A tyrosine on a β-strand is the landmark of this site, lying between an exposed strand edge and a largely hydrophobic helix. The target is a LacI/GalR-like sensor domain-containing transcriptional regulator from unclassified Flavobacteriales, and the sequence may cover just one domain. All structures and outcomes here were computed by a model, and none was measured.

Target sequence: MFKTGEIYITPDDRDLVQIVKNAKSKHLKIGNEIGIISYNDSTLKEVVDNGITTISTDFIKMGQTLANMILNRSKRLVENSCSLIIRNSL

Starting minibinder, 73 residues: SRQALLALIVGAAGANDATVELLREAVRRTRGETRRVAREVLAVVERIRRNGSVSRRALQRAVEDLYDLLFNN

Co-folded model of the target and the binder:
Amino acid sequence: MFKTGEIYITPDDRDLVQIVKNAKSKHLKIGNEIGIISYNDSTLKEVVDNGITTISTDFIKMGQTLANMILNRSKRLVENSCSLIIRNSL
Amino acid sequence: SRQALLALIVGAAGANDATVELLREAVRRTRGETRRVAREVLAVVERIRRNGSVSRRALQRAVEDLYDLLFNN
């Protein structure tokens, strides 16, 4: 089920809770043996386990920016739309 | 920064199919090293969308290769 060295991306809180519960029952170190990134930040994710890394913002805009950076080789398109909050789960 | 590129790759995976198609078009419209890196990035995005996960190594390599493409070439 879990693979060591994988980063799991959870789309909602229900999936996040299940992954955290399952990892704990299998004695896996979150942030070490597996990683977790959750879409959309919340204050709850600051305290779940030892903190869950989150990405929040306009995902369509992020994909458009990524595609444009590749096509134009432009580092100037990286905006300050800071969406990544790194916590212990990554 | 590398963190910003990581966020863009993982964030793109959370977008819609039309947005992922923009990445596929970027692969089709590029050549050489740019295309190789674009394919690598797309593979990570598609893996996350399909499986809900990606190996840390594959994500890290895609981030590093994209960083090198943009800042060291």

The binder began with four helices and a short strand. Its first two helices lay against the target's helix, its first also reached the landmark, target Tyr39, and its strand paired with the target's edge. Each trial made substitutions in the incumbent, the best binder so far, and was compared with it.

## Trial 1

With Gln3→Arg in helix 1 and Leu69→Glu in helix 4, the design ranked higher and became the incumbent. Position 3 still rested on target Ile86, while position 69 exchanged packing against target Arg73 for a salt bridge. That charge pairing plausibly helped, although neither substitution was tested alone.

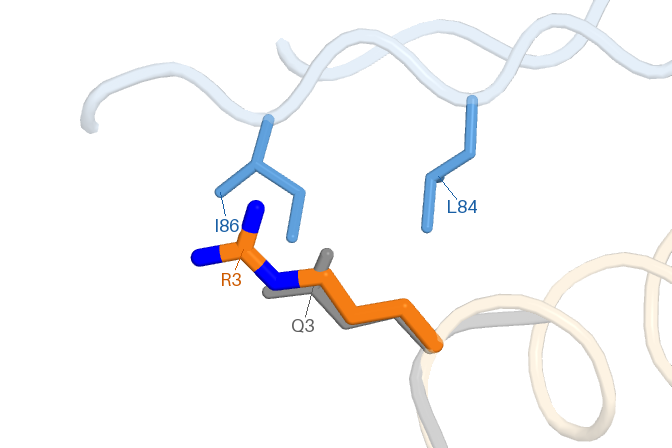
Gln3→Arg beside target Leu84 and Ile86, with the old side chain gray, the new one orange and target residues blue. These views use one predicted model apiece and draw its polar contacts as dashes; the discussion ignores those that don't recur across predictions.

## Trial 2

Arg3→Glu with Gly11→Phe, both in helix 1, was predicted to bind far more weakly. Glu3 kept the contact with target Ile86. Gly11 had only grazed target Ile55, Phe59 and Met62, whereas the ring pressed on these and their neighbours. Binder Ile9, Thr19 and Val41 lost contacts, suggesting that the bulk displaced the helices.

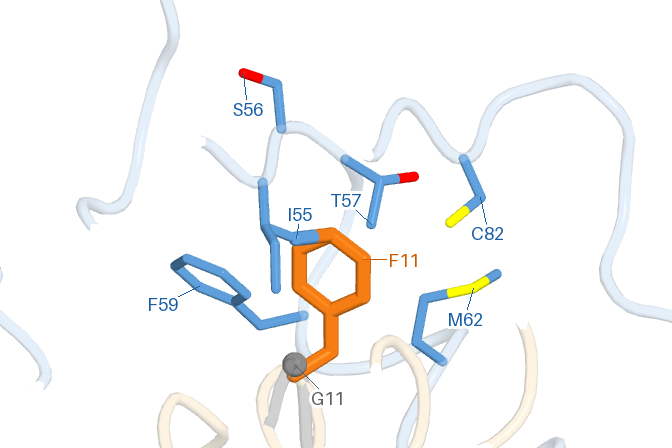
Gly11→Phe among target Ile55, Phe59, Met62 and Cys82.

## Trial 3

Gly11→Asn and the loop substitution Ala15→Tyr came out far behind in the prediction. Asn11 met target Thr57, Phe59 and Met62, and Tyr15 kept alanine's partners, target Phe59 and Ile60. Binder Asn16 and Thr19 both left target Ile60. Again, a side chain at position 11 may have been too much for the space.

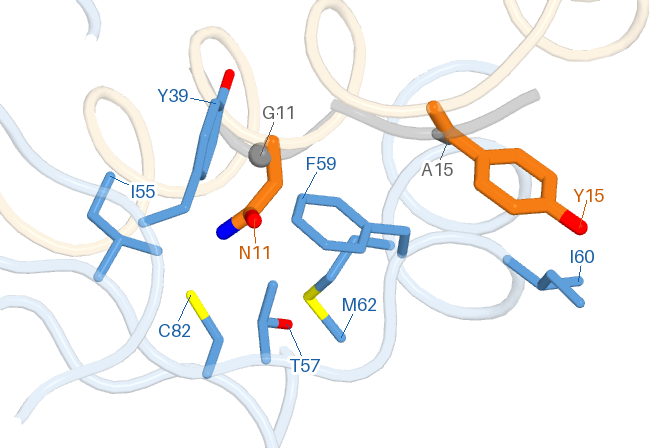
Gly11→Asn and Ala15→Tyr near target Thr57, Phe59, Ile60 and Met62.

## Trial 4

Two loop substitutions, Asn16→Val and Gly52→Tyr, made the design much less likely to bind, by the model. Asn16 had touched target Ile60, and Gly52 had shared a backbone hydrogen bond with target Ile9. The variant could not be placed reliably, so it is only a guess that the turn into the strand needed glycine's flexibility.

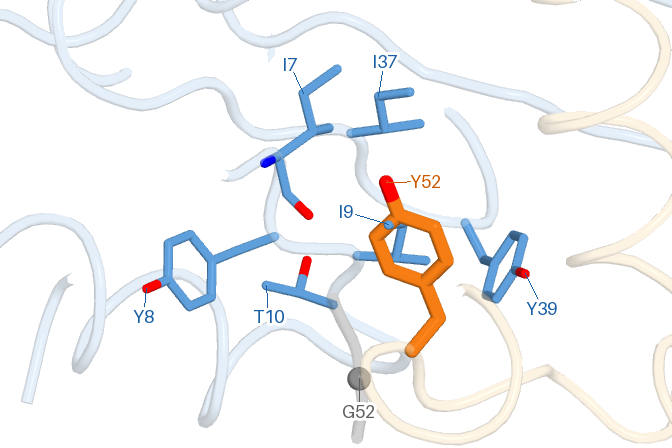
Gly52→Tyr near target Tyr8 and Ile9, with the variant laid onto the earlier design's pose.

## Trial 5

The design ranked lower with Val54→Leu in the strand and Arg56→Phe at the start of helix 4. Phe56 preserved arginine's contacts with target Gly5 and Ile7. Leu54 stayed paired with target Ile7, but both it and binder Ser55 lost hydrogen bonds to target Glu6. Valine's β-branched shape may have supported the strand better.

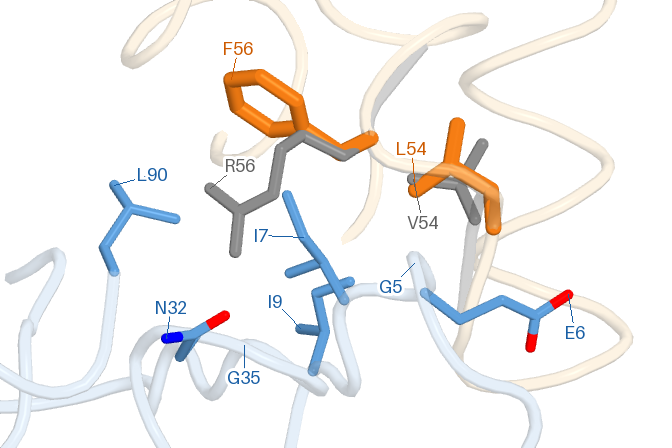
Val54→Leu and Arg56→Phe by target Gly5, Glu6 and Ile7.

## Trial 6

Ile48→Leu in helix 3, together with Phe71→His in helix 4, was predicted to diminish binding. Leu48 still met target Ile9, but the smaller, more polar His71 hardly reached target Lys75, against which phenylalanine had lain. Binder Val10 also stopped packing against target Tyr39. Either loss could have mattered.

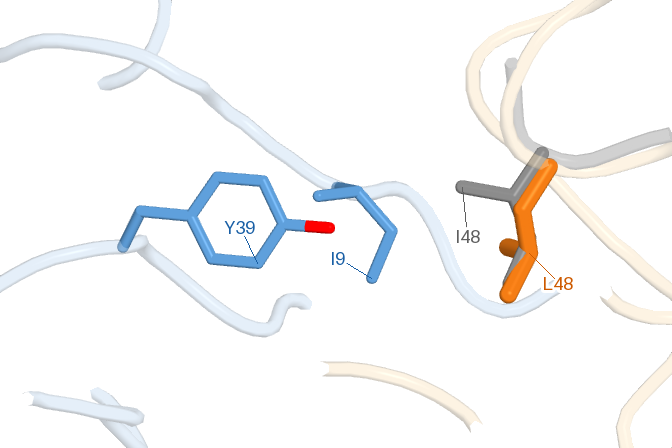
Ile48→Leu near target Ile9 and Tyr39.

## Trial 7

Val54→Trp and Glu69→Trp left the design behind in the prediction. Trp69 gained packing on target Met69, Ile70 and Arg73 and a hydrogen bond, but gave up the salt bridge. Trp54, like leucine before it, remained paired with target Ile7 and lost the bond to target Glu6. The added surface apparently did not repay the losses.

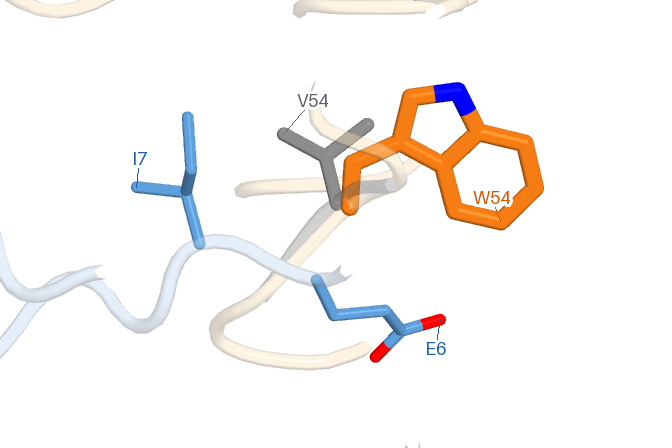
Val54→Trp beside target Glu6 and Ile7.

## Trial 8

Gly14→Leu, at the end of helix 1, and Glu69→Gln ranked far lower. Leucine reached target Ile9 and Phe59, but the backbone hydrogen bonds from binder positions 14 and 10 to target Tyr39 both vanished. Neutral Gln69 only brushed target Arg73. Glycine probably let the backbone approach the tyrosine, though the lost salt bridge may share the blame.

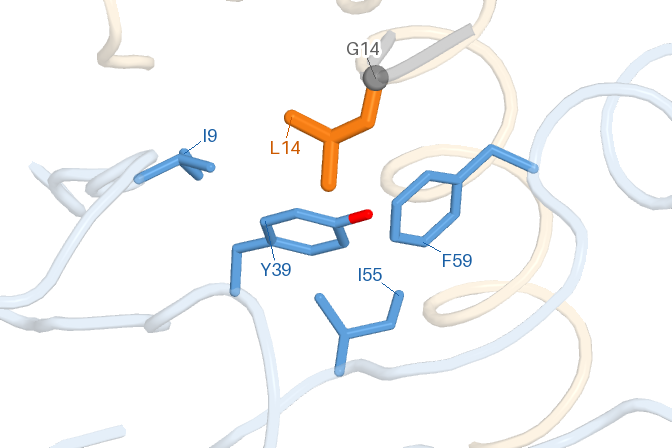
Gly14→Leu among target Ile9, Tyr39 and Phe59.

## Trial 9

On its own, Arg56→Glu was predicted to bind more weakly. The backbone bond to target Gly5 and the packing on target Ile7 both survived, so the contacts did not explain the result. Arginine's charge or reach may have mattered, which would also fit the earlier phenylalanine variant.

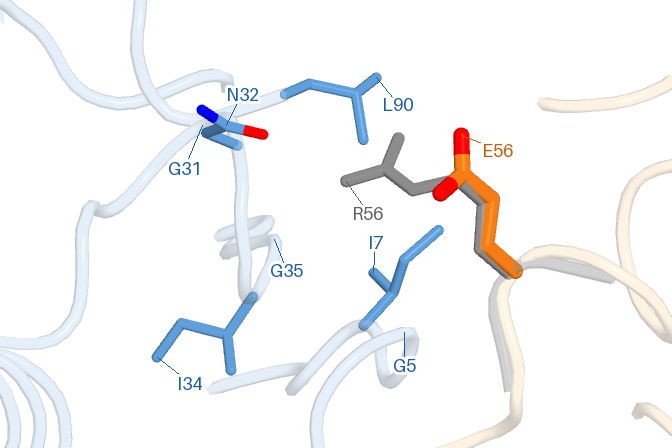
Arg56→Glu near target Gly5, Ile7 and Asn32.

## Trial 10

Ser1→Ala at the N-terminus and Phe71→Trp left the ranking about level, and the incumbent stayed. Position 1 lost a faint contact with target Leu77. Tryptophan lay against target Lys75 as phenylalanine had, suggesting that either large ring could serve.

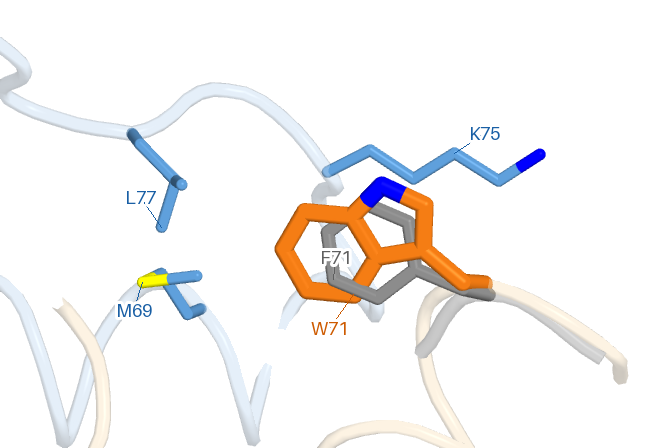
Phe71→Trp near target Met69, Lys75 and Leu77.

## Trial 11

The model judged Ala26→Ile in helix 2 with Ser53→Leu in the strand less likely to bind. Ile26 extended alanine's contact with target Leu71 to Ala67 and Ile70. Leu53 still touched target Tyr8 but had no hydroxyl for serine's hydrogen bond to target Glu6. That loss, and lost packing elsewhere, may have outweighed the gain.

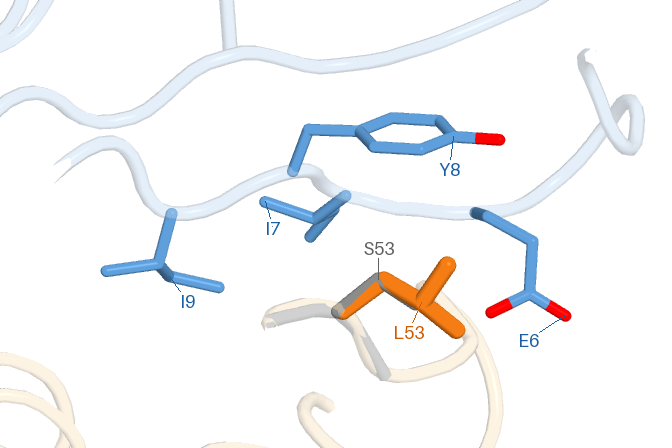
Ser53→Leu beside target Glu6 and Tyr8.

## Trial 12

Predicted binding was essentially unchanged by Leu22→Arg in helix 2 and Leu66→Met in helix 4, and neither was kept. Binder Leu22 had rested on target Gln64, and binder Leu66 had scarcely reached the target's helix. Neither replacement made a lasting contact, so both positions seemed peripheral.

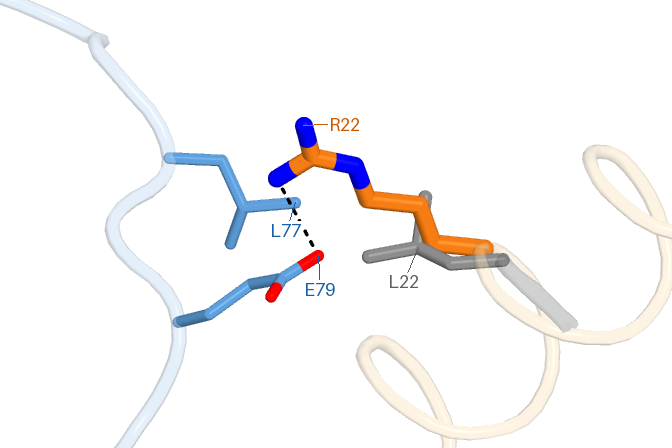
Leu22→Arg with target Leu77 and Glu79, the old binder laid onto the new pose.

## Trial 13

Ala7→Asp in helix 1 and Leu59→Phe in helix 4 ranked much lower. Phe59 firmed up a marginal contact with target Ile7. Asp7 kept alanine's partner, target Leu84, added target Met62 and Cys82, and hydrogen-bonded to the backbone of target Ser83. Burying a charge among such nonpolar residues probably cost more than the bond returned.

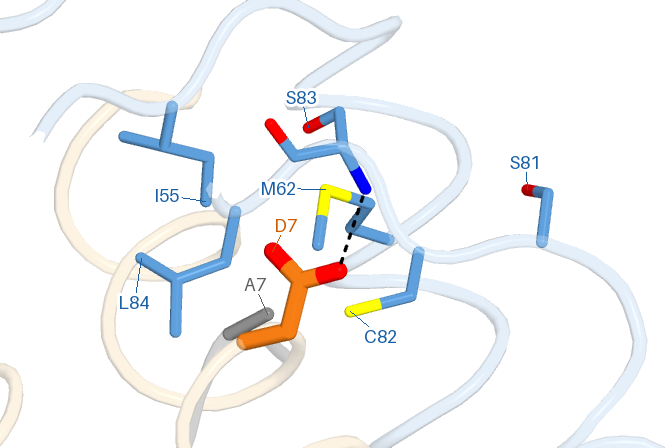
Ala7→Asp among target Met62, Cys82, Ser83 and Leu84.

## Trial 14

Leu23→Pro, alone in helix 2, was predicted to boost binding and gave a new incumbent. Proline kept leucine's contacts with target Leu66 and Ala67. Binder Ala12 replaced binder Ile9 against target Leu66, binder Ala26 gained target Ala67, and binder Ala15 left target Phe59 and Ile60. Proline usually disturbs helices, but here its compact ring may have let the helices settle more favorably.

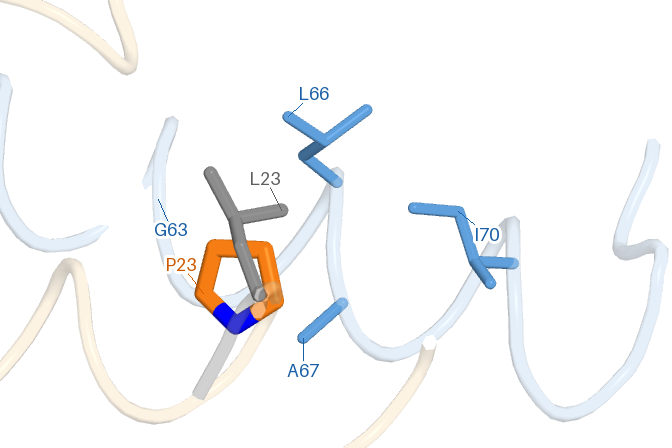
Leu23→Pro against target Gly63, Leu66, Ala67 and Ile70.

## Trial 15

Asn16→Asp and Leu66→Ala came out ahead in the prediction, and both were carried forward. Asp16 rested on target Ile60, which asparagine had by then only skimmed. Position 66 lost a faint contact with target Met69, and binder Val10 no longer packed on target Tyr39. These small shifts did not clearly account for the improvement.

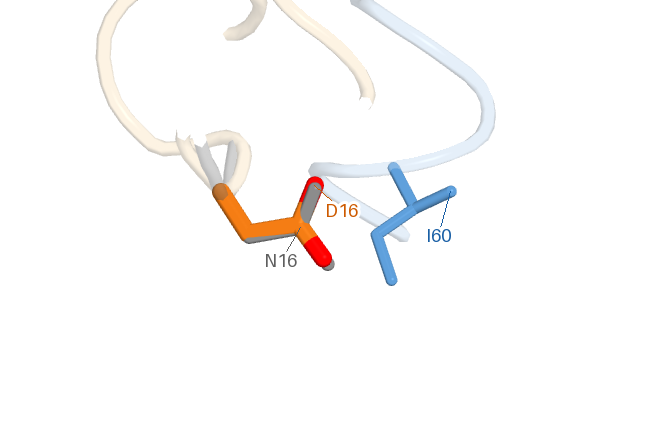
Asn16→Asp beside target Ile60.

## Trial 16

With Ala12→Ile in helix 1 and Ser53→Tyr, the design was predicted to bind much more weakly. Ile12 added target Met62 and Gly63 to alanine's contact with target Leu66, while binder Asp16 and Thr19 lost contacts nearby, perhaps through crowding. Tyr53 packed on target Glu6 and Tyr8 without serine's hydrogen bond, and binder Arg47 lost its salt bridge to that glutamate.

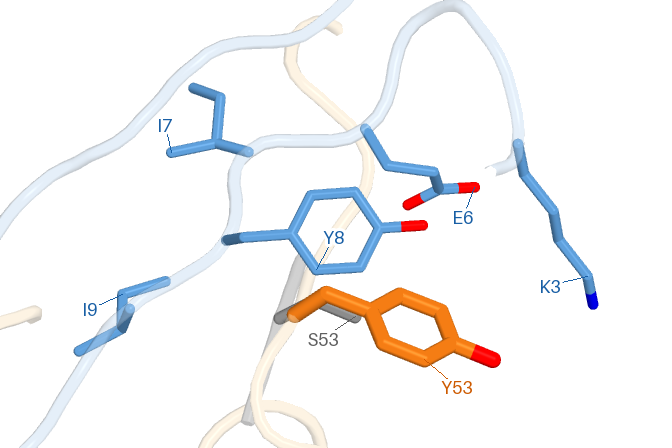
Ser53→Tyr beside target Glu6 and Tyr8.

## Trial 17

Leu6→Pro and Ala12→Glu, both in helix 1, fell far behind in the prediction. Pro6 all but lost leucine's contact with target Leu84, and Glu12 left target Leu66, only grazing target Asp58 and Ile60. Proline may have distorted this helix, and glutamate, like isoleucine, may have been too large for position 12.

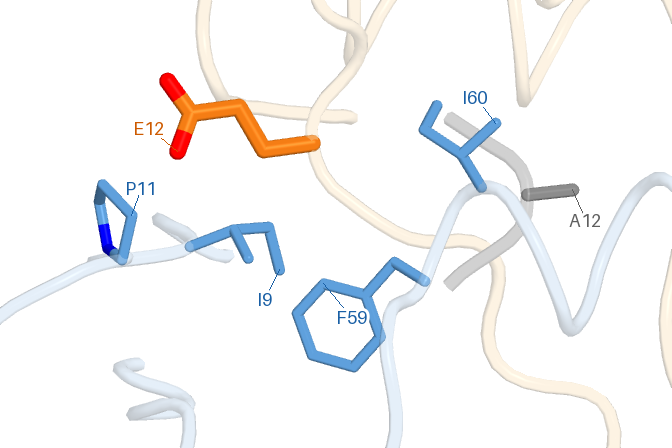
Ala12→Glu near target Phe59 and Ile60, with the old binder laid onto the new pose.

## Trial 18

Leu6→Arg with Asp16→Ala was far less likely to bind, by the model. The original residues had covered target Leu84 and Ile60, respectively. No dependable pose emerged, so any explanation is tentative, but both replacements tried at position 6 gave up a large hydrophobic side chain.

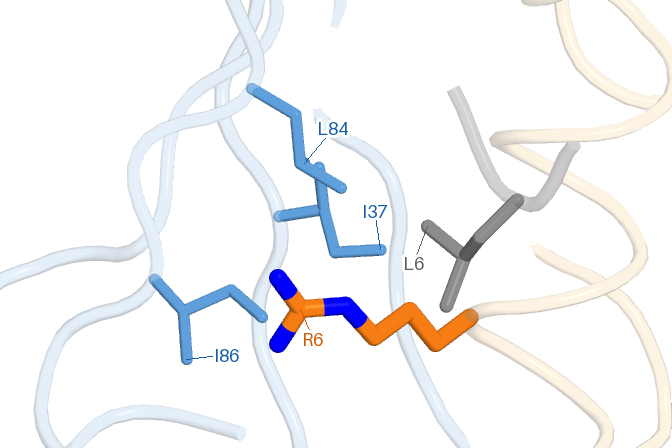
Leu6→Arg near target Ile37, Leu84 and Ile86.

## The best design

The design from trial 15 was the best overall. It ranked far higher than the start, had a confidently predicted interface, and carried Gln3→Arg, Asn16→Asp, Leu23→Pro, Leu66→Ala and Leu69→Glu.

Final sequence: SRRALLALIVGAAGADDATVELPREAVRRTRGETRRVAREVLAVVERIRRNGSVSRRALQRAVEDAYDELFNN

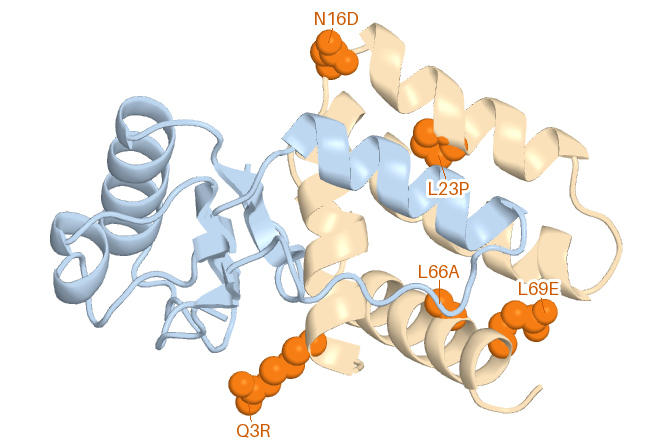
The final complex, with the target pale blue, the binder pale orange and side chains that differ from the start as orange spheres.

## What the target wants

Along binder helix 1, the predictions favored hydrophobic residues beside very small ones. Leu6 covered target Leu84, Leu8 met target Met62, Leu66 and Met69, and Val10 met target Ile9, Ile37 and Ile55. Binder Ala7, Gly11, Ala12 and Gly14 were best left small, with the backbone at positions 10 and 14 bonding to target Tyr39. In helix 2, the clearest single gain was Pro23 against target Leu66 and Ala67.

At the target's strand edge, the predictions favored binder Gly52, Val54 and Arg56 for backbone pairing, with binder Ser53 and Arg47 engaging target Glu6. Binder Arg3, Asp16 and Glu69 belonged to successful pairs, although the salt bridge from Glu69 was not among the final contacts.

The model disfavored designs with bulk at the small positions, charge against the hydrophobic patch, or lost hydrogen bonds to target Glu6 and Tyr39, even when they added contacts. Most substitutions came in pairs, so these preferences remain largely inferences.